The residue that stands out at this site is R167, a positive charge on an exposed strand with three phenylalanines for close neighbors: F165, F166 and F168. Any binder here has to deal with charge and grease side by side. Nearby, W162 sits in a loop next to L161, and I131, V159 and Y158 add more greasy surface.

The target is an LppP/LprE family lipoprotein from Gordonia, possibly one domain of it:

Target: MSRRRTRVLSFLAASAFLTSLAAAPAAAAPPGAQAAGTSVGGACLSVASSEVQRGLRQIGPPLGRNDLHWVLRAKSNDRTPWCPPLMWAAFDTSGGTGSSPVAVLLFRPGKYLGSAGKPTGFVSVTGSTPISVTITYKWLNPGDANANPTGGPVSSTYVGLWDSFFRFGELRPPGK

The binder is a 66-residue minibinder of three helices and one short strand:

Starting binder: MSSSFEADAAIFAEYEDEFLDLMANGSPEEAVKFLAKIMKEHPPFDFDFEGGENSSLEELFEKFTE

Co-folded model of the target and the binder:
């Protein structure tokens, strides 16, 4: 019933790199200490942190264009020492419109986990809990004005599991 | 017949507090066994592992499902 995809790359680079040096003890570390890679100044998730910056580098600039950059739209706002197992940050394209790419990056305290899908237009975070984030997609159909997508809405929820995450729900159709 | 987001969200919502408890007090193996149990009890529930670094979680999950 379910389609499972094994991401070959998710096994390889970051886990070998990070687990050899920075693996935190499972239950013993204080919550704030485990959040260090994502935390600045008492915020569990700060854009200036090393792990948010690493995530932004991995996804590259909007549309692959070096004259564009990501601008924070909204993010998880929890404060140390009470950092939830899943946090998120949503970014707009600089100078963009509703159809311009939006990136949603996923984190656990102290670590970037990956992007919630490929950055596309008309992406919204429409709900979150301490372990999940719900993302709603729309898209342009032929004849739509750029500000008025008639495709969708469809939604997915991403759920955090330590250094991994899973998704249920619907995605935008391929090529939209 | 639909496997709508709303149906899957309702199933997950029944178990969200247990996942939070497993994240705080349990282990990746216990959480994966629990996820496999949810799929067995709710066959329409469907999900994909999509990210992160832990292919061993996905391998463990496959052991508890056929």
């Amino acid at each position: 019933m379910s389609r499972r995809r094994t991401r070959v790359l998710s096994f390889l680079a970051a886990s070998a790199f990070l687990t050899s040096l920075a693996a935190a003890p499972a239950a013993a570390a204080p919550p704030g200490a485990q959040a260090a890679g994502t935390s600045v100044g008492g915020a569990c998730l700060s854009v200036a942190s090393s792990e948010v910056q690493r995530g932004l580098r991995q996804i590259g600039p909007p549309l692959g264009r070096n004259d564009l950059h990501w601008v924070l739209r909204a993010k998880s706002n929890d404060r140390t020492p009470w950092c939830p197992p899943l946090m998120w940050a949503a970014f707009d394209t600089s100078g963009g419109t509703g159809s311009s790419p939006v990136a949603v990056l996923l984190f656990r305290p102290g670590k970037y986990l990956g992007s919630a899908g490929k950055p596309t237009g008309f992406v919204s975070v429409t709900g979150s809990t301490p372990i999940s984030v719900t993302i709603t997609y729309k898209w342009l159909n032929p004849g739509d004005a750029n500000a008025n997508p008639t495709g969708g809405p469809v939604s997915s929820t991403y759920v955090g599991l330590w250094d991994s995450f899973f998704r249920f729900g619907e995605l935008r159709p391929p090529g939209k | 017949m639909s496997s709508s987001f709303e149906a899957d969200a309702a199933i997950f919502a029944e178990y969200e507090d247990e996942f939070l408890d497993l994240m705080a007090n349990g282990s990746p193996e216990e959480a994966v066994k629990f996820l496999a149990k949810i799929m067995k009890e709710h066959p329409p529930f469907d999900f994909d592992f999509e990210g992160g670094e832990n292919s061993s979680l996905e391998e463990l999950f496959e052991k508890f499902t056929e």

In the starting model, helix 1 lay across F168, I131 and W162, while the binder's strand (D48 to G52) paired with the target strand holding R167. Every structure and every change in binding here is a computer prediction; nothing was measured. Each mutant was built from the best design so far, and its replacements were kept only if it was predicted to beat that design.

**Mutant 1: E16A and E50V**

E16, on helix 1, hydrogen-bonded to the target's T129 and lay against I131. E50, on the strand, made a salt bridge with R167 and a backbone pairing with F165. Annotation for the pair: probably a much worse binder, so both were dropped. A16 kept only a faint touch on I131, while V50 kept the backbone pairing and rested on Y158, F165, F166 and R167. The loss of two polar partners probably hurt, but the pair can't say which mattered more.

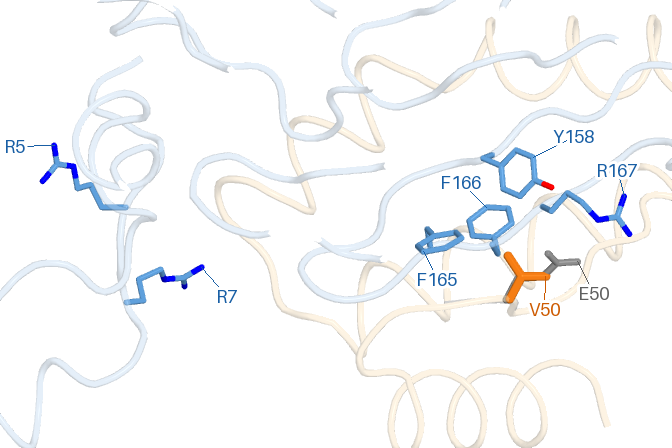
Close-up of E50V beside the target's Y158, F165, F166 and R167, with the old side chain in gray, the new one in orange and the target's residues in blue. The close-ups each come from a single predicted structure, whose polar contacts are dashed; a bond that most other predictions lack is treated as absent in the text.

**Mutant 2: G26L and D48E**

G26, in the loop after helix 1, only grazed W162. D48, on the strand, paired with R167 through its backbone and also formed a salt bridge with it. The double mutant is thought to leave this binder far less able to bind the target, and the best design so far stood. L26 still only grazed W162, and E48 kept the backbone pairing but not the salt bridge. That loss may have contributed, though it seems a thin explanation for so large a drop.

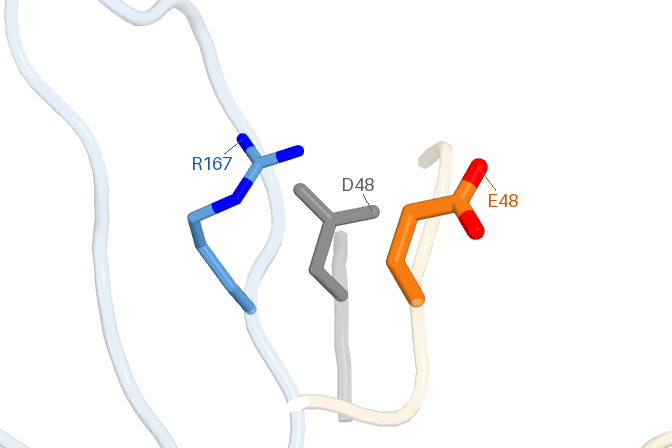
Close-up of D48E at the target's R167, with the old binder laid onto the new pose.

**Mutant 3: F45M and E53L**

F45, in the loop before the strand, lay on F168. E53, just past the strand, brushed K111 and D163. With F45M and E53L, this binder was predicted to grip the target about the same, so neither was carried forward. M45 still covered F168, L53 grazed L161, S164 and F165, and the whole binder shifted. Methionine is also greasy, which probably explains why F168 tolerated it.

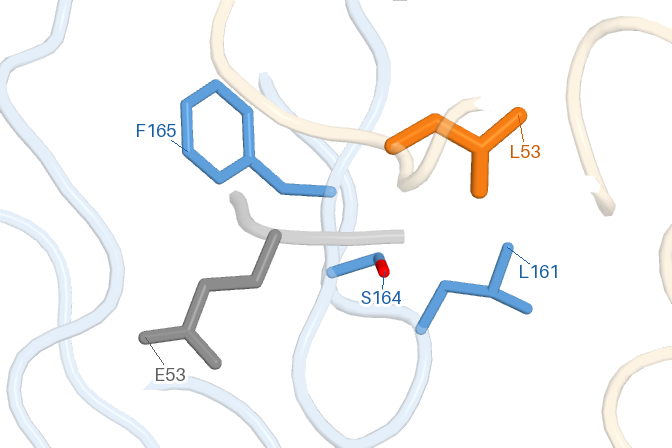
Close-up of E53L near the target's L161, S164 and F165, with the old binder laid onto the new pose.

**Mutant 4: D48E and G51Y**

D48 had the same two links to R167 as before. G51, on the strand, made backbone hydrogen bonds to S164 and F165. Annotation for the pair: probably a worse binder, and it was set aside. E48 kept both links to R167 this time, but Y51 merely grazed F165, and the neighboring G52 lost its backbone pairing with L113. A bulky side chain in place of glycine probably disturbed the strand pairing.

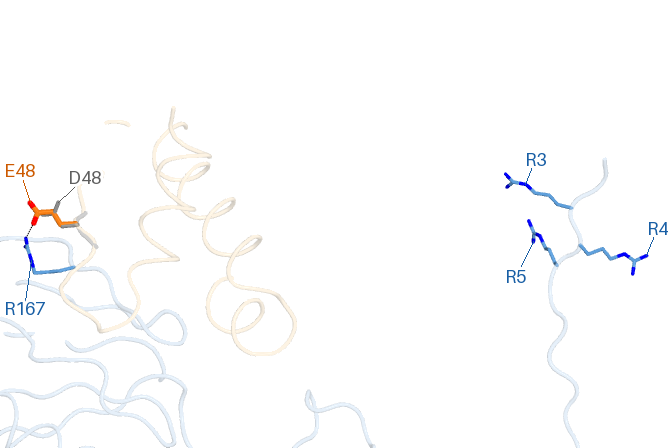
Close-up of D48E among the target's R3, R4, R5 and R167.

**Mutant 5: E53T and S55I**

E53 brushed K111 and D163; S55, two residues along the same loop, had no steady contact. The double mutant is thought to leave this binder far less able to bind the target, so the loop stayed as it was. The model never settled on a believable placement, which leaves no new contacts to read and no way to say which replacement did the damage.

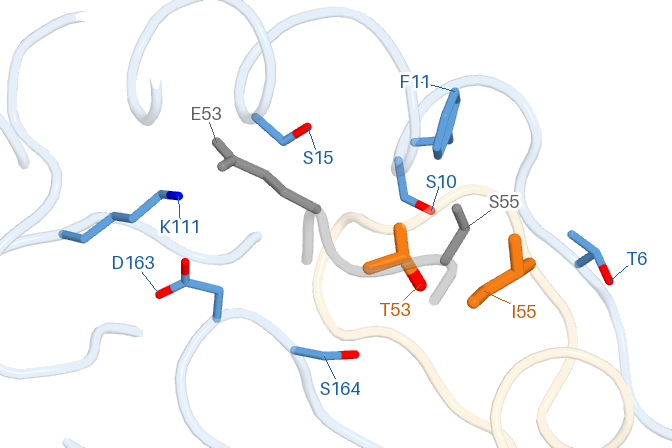
Close-up of E53T and S55I near the target's K111, D163 and S164, with the variant laid onto the earlier design's pose.

**Mutant 6: F5L and F61I**

F5, near the start of helix 1, filled a patch made by T134, S155, S156, T157, F168 and G169. F61, on helix 3, had no steady contact. With F5L and F61I, this binder was predicted to grip the target much worse, and both were dropped. Again no trustworthy placement came out. Since F5 had the broad contact, losing its aromatic ring is the likelier culprit, but that is a guess.

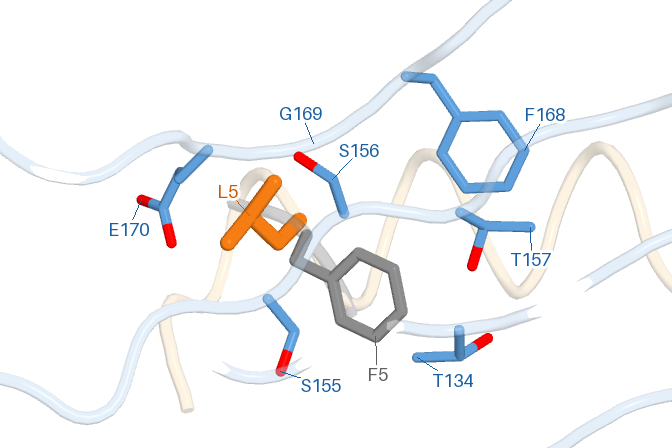
Close-up of F5L at the target's T134, S155, S156, T157, F168 and G169, with the variant laid onto the earlier design's pose.

**Mutant 7: F19L and D48K**

F19, on helix 1, only grazed I131 and L161. D48 again held R167 by backbone and salt bridge. Annotation for the pair: probably a much better binder, and it became the best design so far, with L19 and K48 carried forward. L19 now sat firmly on I131 and L161. K48 kept the backbone pairing but gave up the salt bridge, E50 reached Y158, and F61 reached F166. The better greasy fit of L19 is a plausible reason; the contacts don't show why lysine beside an arginine would help.

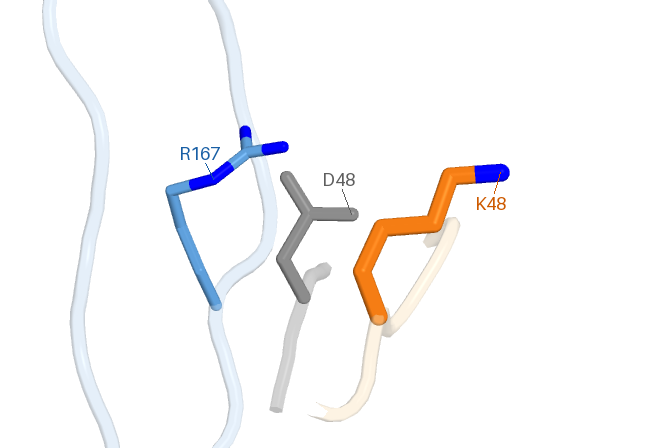
Close-up of D48K at the target's R167, with the old binder laid onto the new pose.

**Mutant 8: G26T and K48Y**

G26 had no steady contact in the new best design, and K48 met R167 through its backbone. The double mutant is thought to leave this binder less able to bind the target, so K48 stayed. Y48 kept the backbone pairing and lay against R167, while T26 grazed W162. Elsewhere, L19 and L35 both lost L161, and E50 lost Y158. Those losses may outweigh what tyrosine gained.

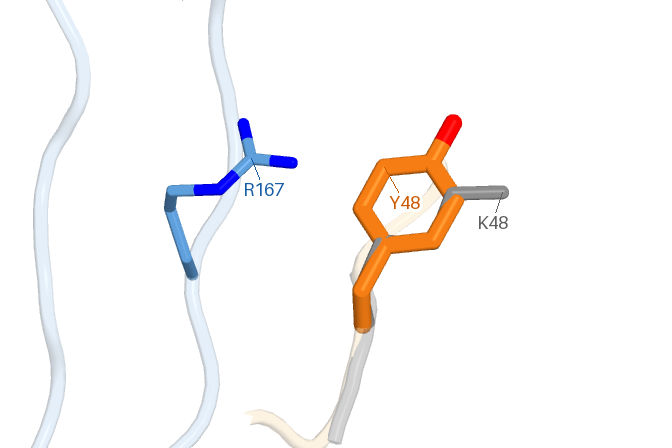
Close-up of K48Y at the target's R167.

**Mutant 9: E53W and F61L**

E53 now made a salt bridge with the target's R54, and F61 lay on F166. With E53W and F61L, this binder was predicted to grip the target much worse, and neither was kept. W53 packed on S164 and hydrogen-bonded to it through its backbone, but L61 had no steady contact, and L57 lost S164. Trading the ring on F166 for a smaller side chain may be part of it, though W53 can't be cleared.

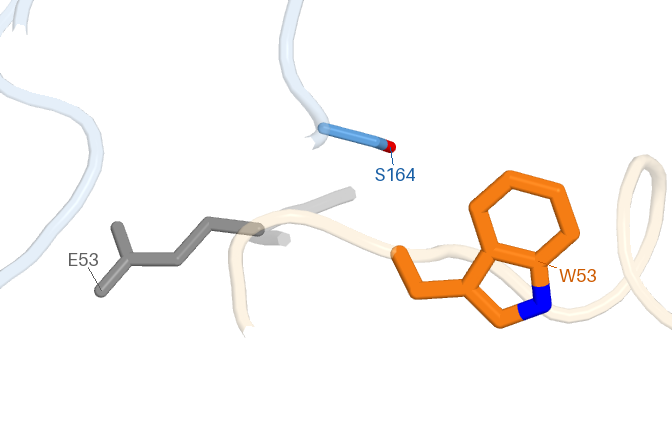
Close-up of E53W at the target's S164, with the old binder laid onto the new pose.

**Mutant 10: D17S and F61W**

D17, on helix 1, touched nothing steadily; F61 covered F166. Annotation for the pair: probably a neutral change, so the best design so far stood. S17 made no steady contact either, and W61 still covered F166. One aromatic ring standing in for another would fit that result.

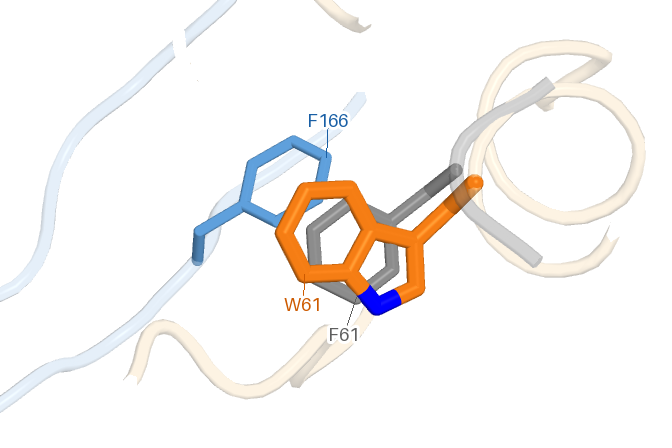
Close-up of F61W at the target's F166.

**Mutant 11: F12H and L19K**

F12, in the middle of helix 1, lay on V159 and F168, and L19 on I131 and L161. The double mutant is thought to leave this binder far less able to bind the target, and both were dropped. No believable placement emerged. Putting a more polar ring and a positive charge against greasy residues is a likely cause, but the two can't be separated.

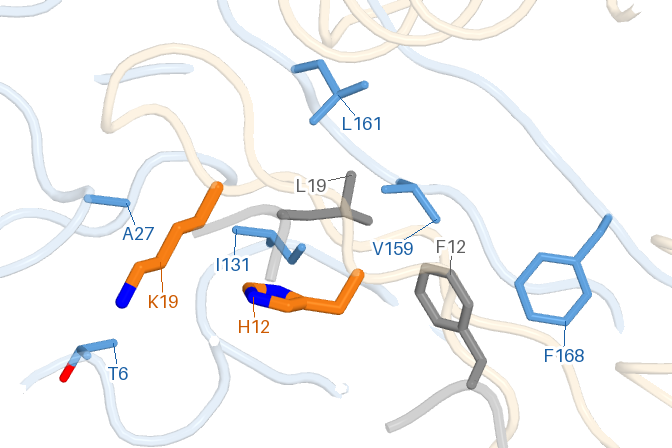
Close-up of F12H and L19K near the target's I131, V159, L161 and F168, with the variant laid onto the earlier design's pose.

**Mutant 12: A24P and N54F**

Neither A24, near the end of helix 1, nor N54, in the loop after the strand, had a steady contact. With A24P and N54F, this binder was predicted to grip the target worse, so neither was kept. F54 gained D163, and L20 gained P130, yet the prediction still fell. Proline tends to disrupt helices, which may be why.

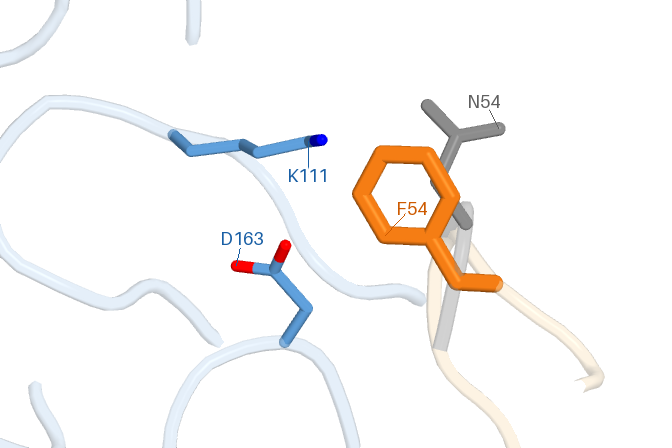
Close-up of N54F near the target's K111 and D163.

**Mutant 13: S3E and D8M**

S3, ahead of helix 1, touched nothing steadily, and D8, on the helix, only grazed F168. Annotation for the pair: probably a neutral change, and the design was left alone. M8 lay properly on F168, while E3 found no partner. The extra greasy contact apparently bought nothing, and the contacts don't say why.

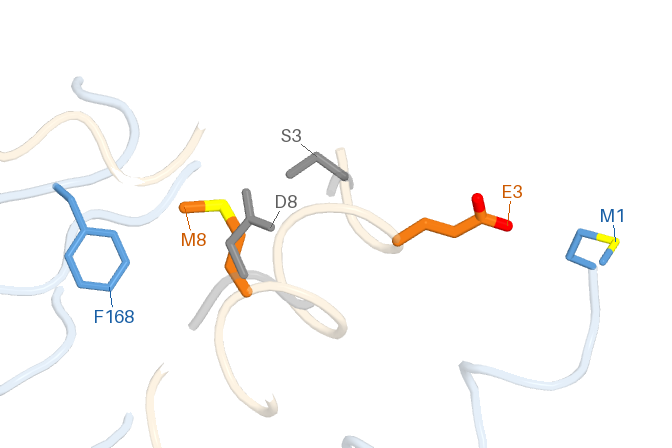
Close-up of D8M and S3E near the target's M1 and F168, with the old binder laid onto the new pose.

**Mutant 14: F49K and F61L**

F49, on the strand, and F61, on helix 3, both covered F166. The double mutant is thought to leave this binder far less able to bind the target, so both phenylalanines stayed. K49 and L61 still touched F166, but L19 lost L161, L57 lost S164, and K48 now sat close to R167 with the same charge. Swapping two rings for a charged chain and a smaller greasy one probably weakened the cover on F166.

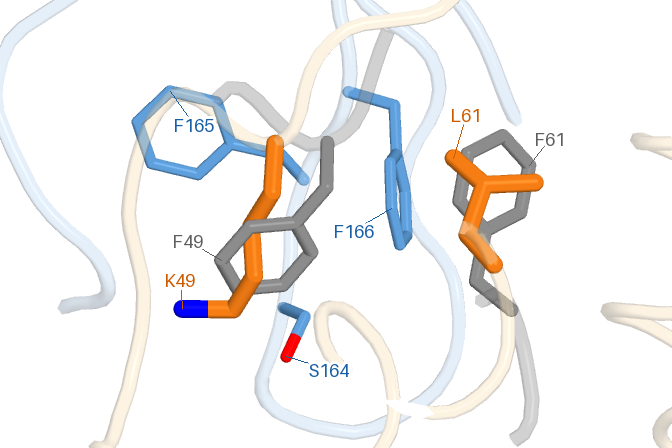
Close-up of F49K and F61L near the target's S164, F165 and F166.

**Mutant 15: E50V and E53A**

E50 touched Y158, F165 and R167, with a salt bridge to R167 and a backbone pairing with F165. E53 made its salt bridge with the target's R54. With E50V and E53A, this binder was predicted to grip the target better, and both replacements were carried forward into a new best design. V50 kept the backbone pairing and added F166. A53 lay on K111 and D163 and paired with D163 through its backbone, and the binder's N54 hydrogen-bonded to D163. Greasy valine probably suits the rings around it, though A53 may deserve as much credit.

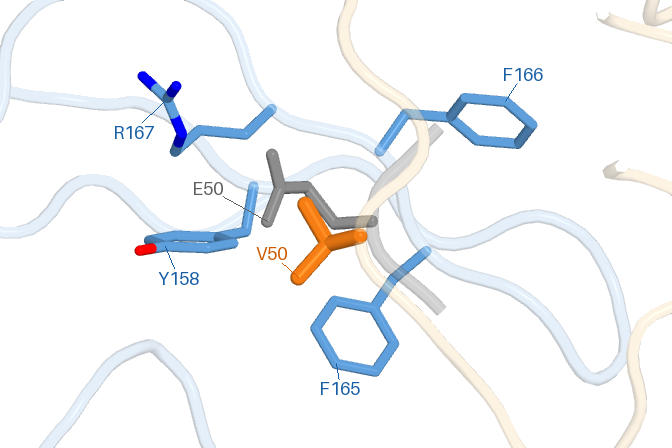
Close-up of E50V beside the target's Y158, F165, F166 and R167.

**Mutant 16: F5M and P28Y**

F5 still filled its broad patch from T134 to G169, and P28, on helix 2, lay on W162. Annotation for the pair: probably a worse binder, so both were dropped. Y28 stayed on W162, but M5 kept only G169 and added E170, and A53 lost K111 and D163. Methionine, without a ring, probably couldn't fill the space F5 had occupied.

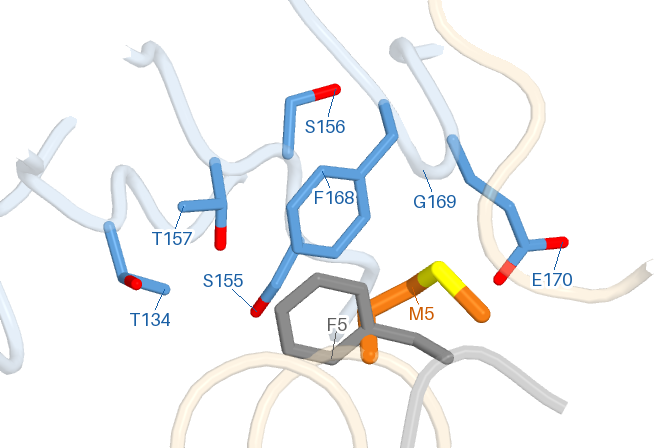
Close-up of F5M near the target's T134, S155, S156, T157, F168 and G169.

**Mutant 17: D17T and F47V**

D17 grazed S2 and R3, and F47, in the loop before the strand, lay on F168. The double mutant is thought to leave this binder just as able to bind the target, so nothing was carried forward. V47 covered both F166 and F168, T17 touched nothing steadily, and L35 lost L161. A smaller greasy side chain seems to be enough at 47.

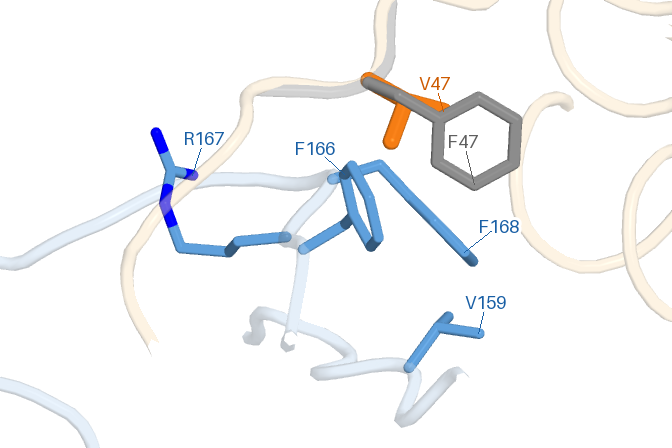
Close-up of F47V near the target's V159, F166, R167 and F168.

**Mutant 18: F12I and M23H**

F12 lay on I131, V159 and F168, and M23, near the end of helix 1, on P85, L161 and W162. With F12I and M23H, this binder was predicted to grip the target much worse, and both were dropped. I12 lost I131. H23 kept its neighbors and gained hydrogen bonds with W162, but F5 let go of S156, T157 and F168. A smaller side chain at 12 and a more polar one at 23 probably both suit this greasy surface less well.

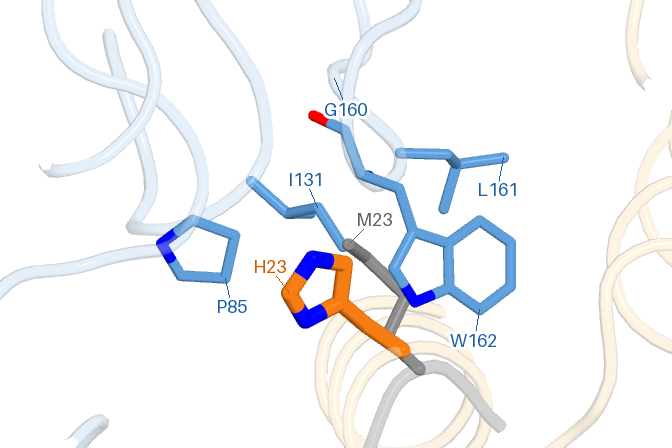
Close-up of M23H near the target's P85, I131, G160, L161 and W162.

**Where it ended up**

The overall best was the design from mutant 15, carrying F19L, D48K, E50V and E53A, and predicted to bind far better than the start.

Final binder: MSSSFEADAAIFAEYEDELLDLMANGSPEEAVKFLAKIMKEHPPFDFKFVGGANSSLEELFEKFTE

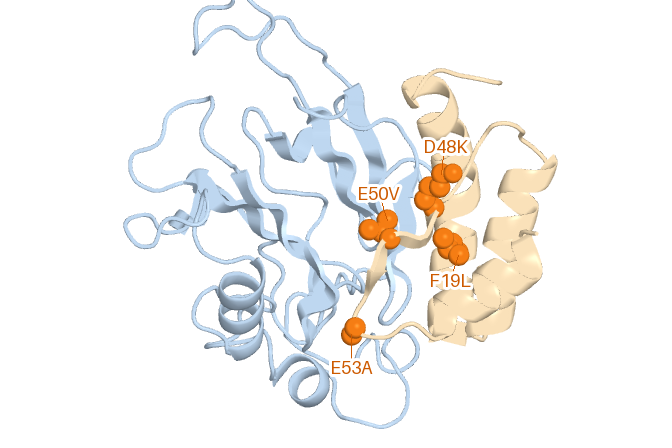
The whole final complex, with the target in pale blue, the binder in pale orange and the side chains that differ from the start as orange spheres.

**What this target wants from a binder**

The predictions favor a greasy face on helix 1. Position 5 wants phenylalanine for the T134 to G169 patch, since leucine and methionine both appeared in losing pairs. Position 12 looks similar: histidine and isoleucine both went with large drops. Leucine at 19 suits I131 and L161, and lysine there looks risky. E16 is worth keeping for T129: E50V lost alongside E16A but won alongside E53A, which hints that E16A did the harm, although the backgrounds differed.

On the strand, backbone pairing with F165 and R167 is the part to protect, so G51 should probably stay small. A salt bridge to R167 looks dispensable, because the final design has none. Lysine at 48 and valine at 50 are favored, each with the caveat that it arrived with a partner. Phenylalanine at 49 and an aromatic at 61 appear to suit F166, while 45 and 47 seem to accept other greasy side chains over F168.

Past the strand, small alanine at 53 lets the loop meet K111 and D163. What to avoid, on these predictions, is charge against the greasy patches, bulk at G51, and proline near the end of helix 1. Since every mutant changed two positions, each of these lessons is a lead to test one replacement at a time.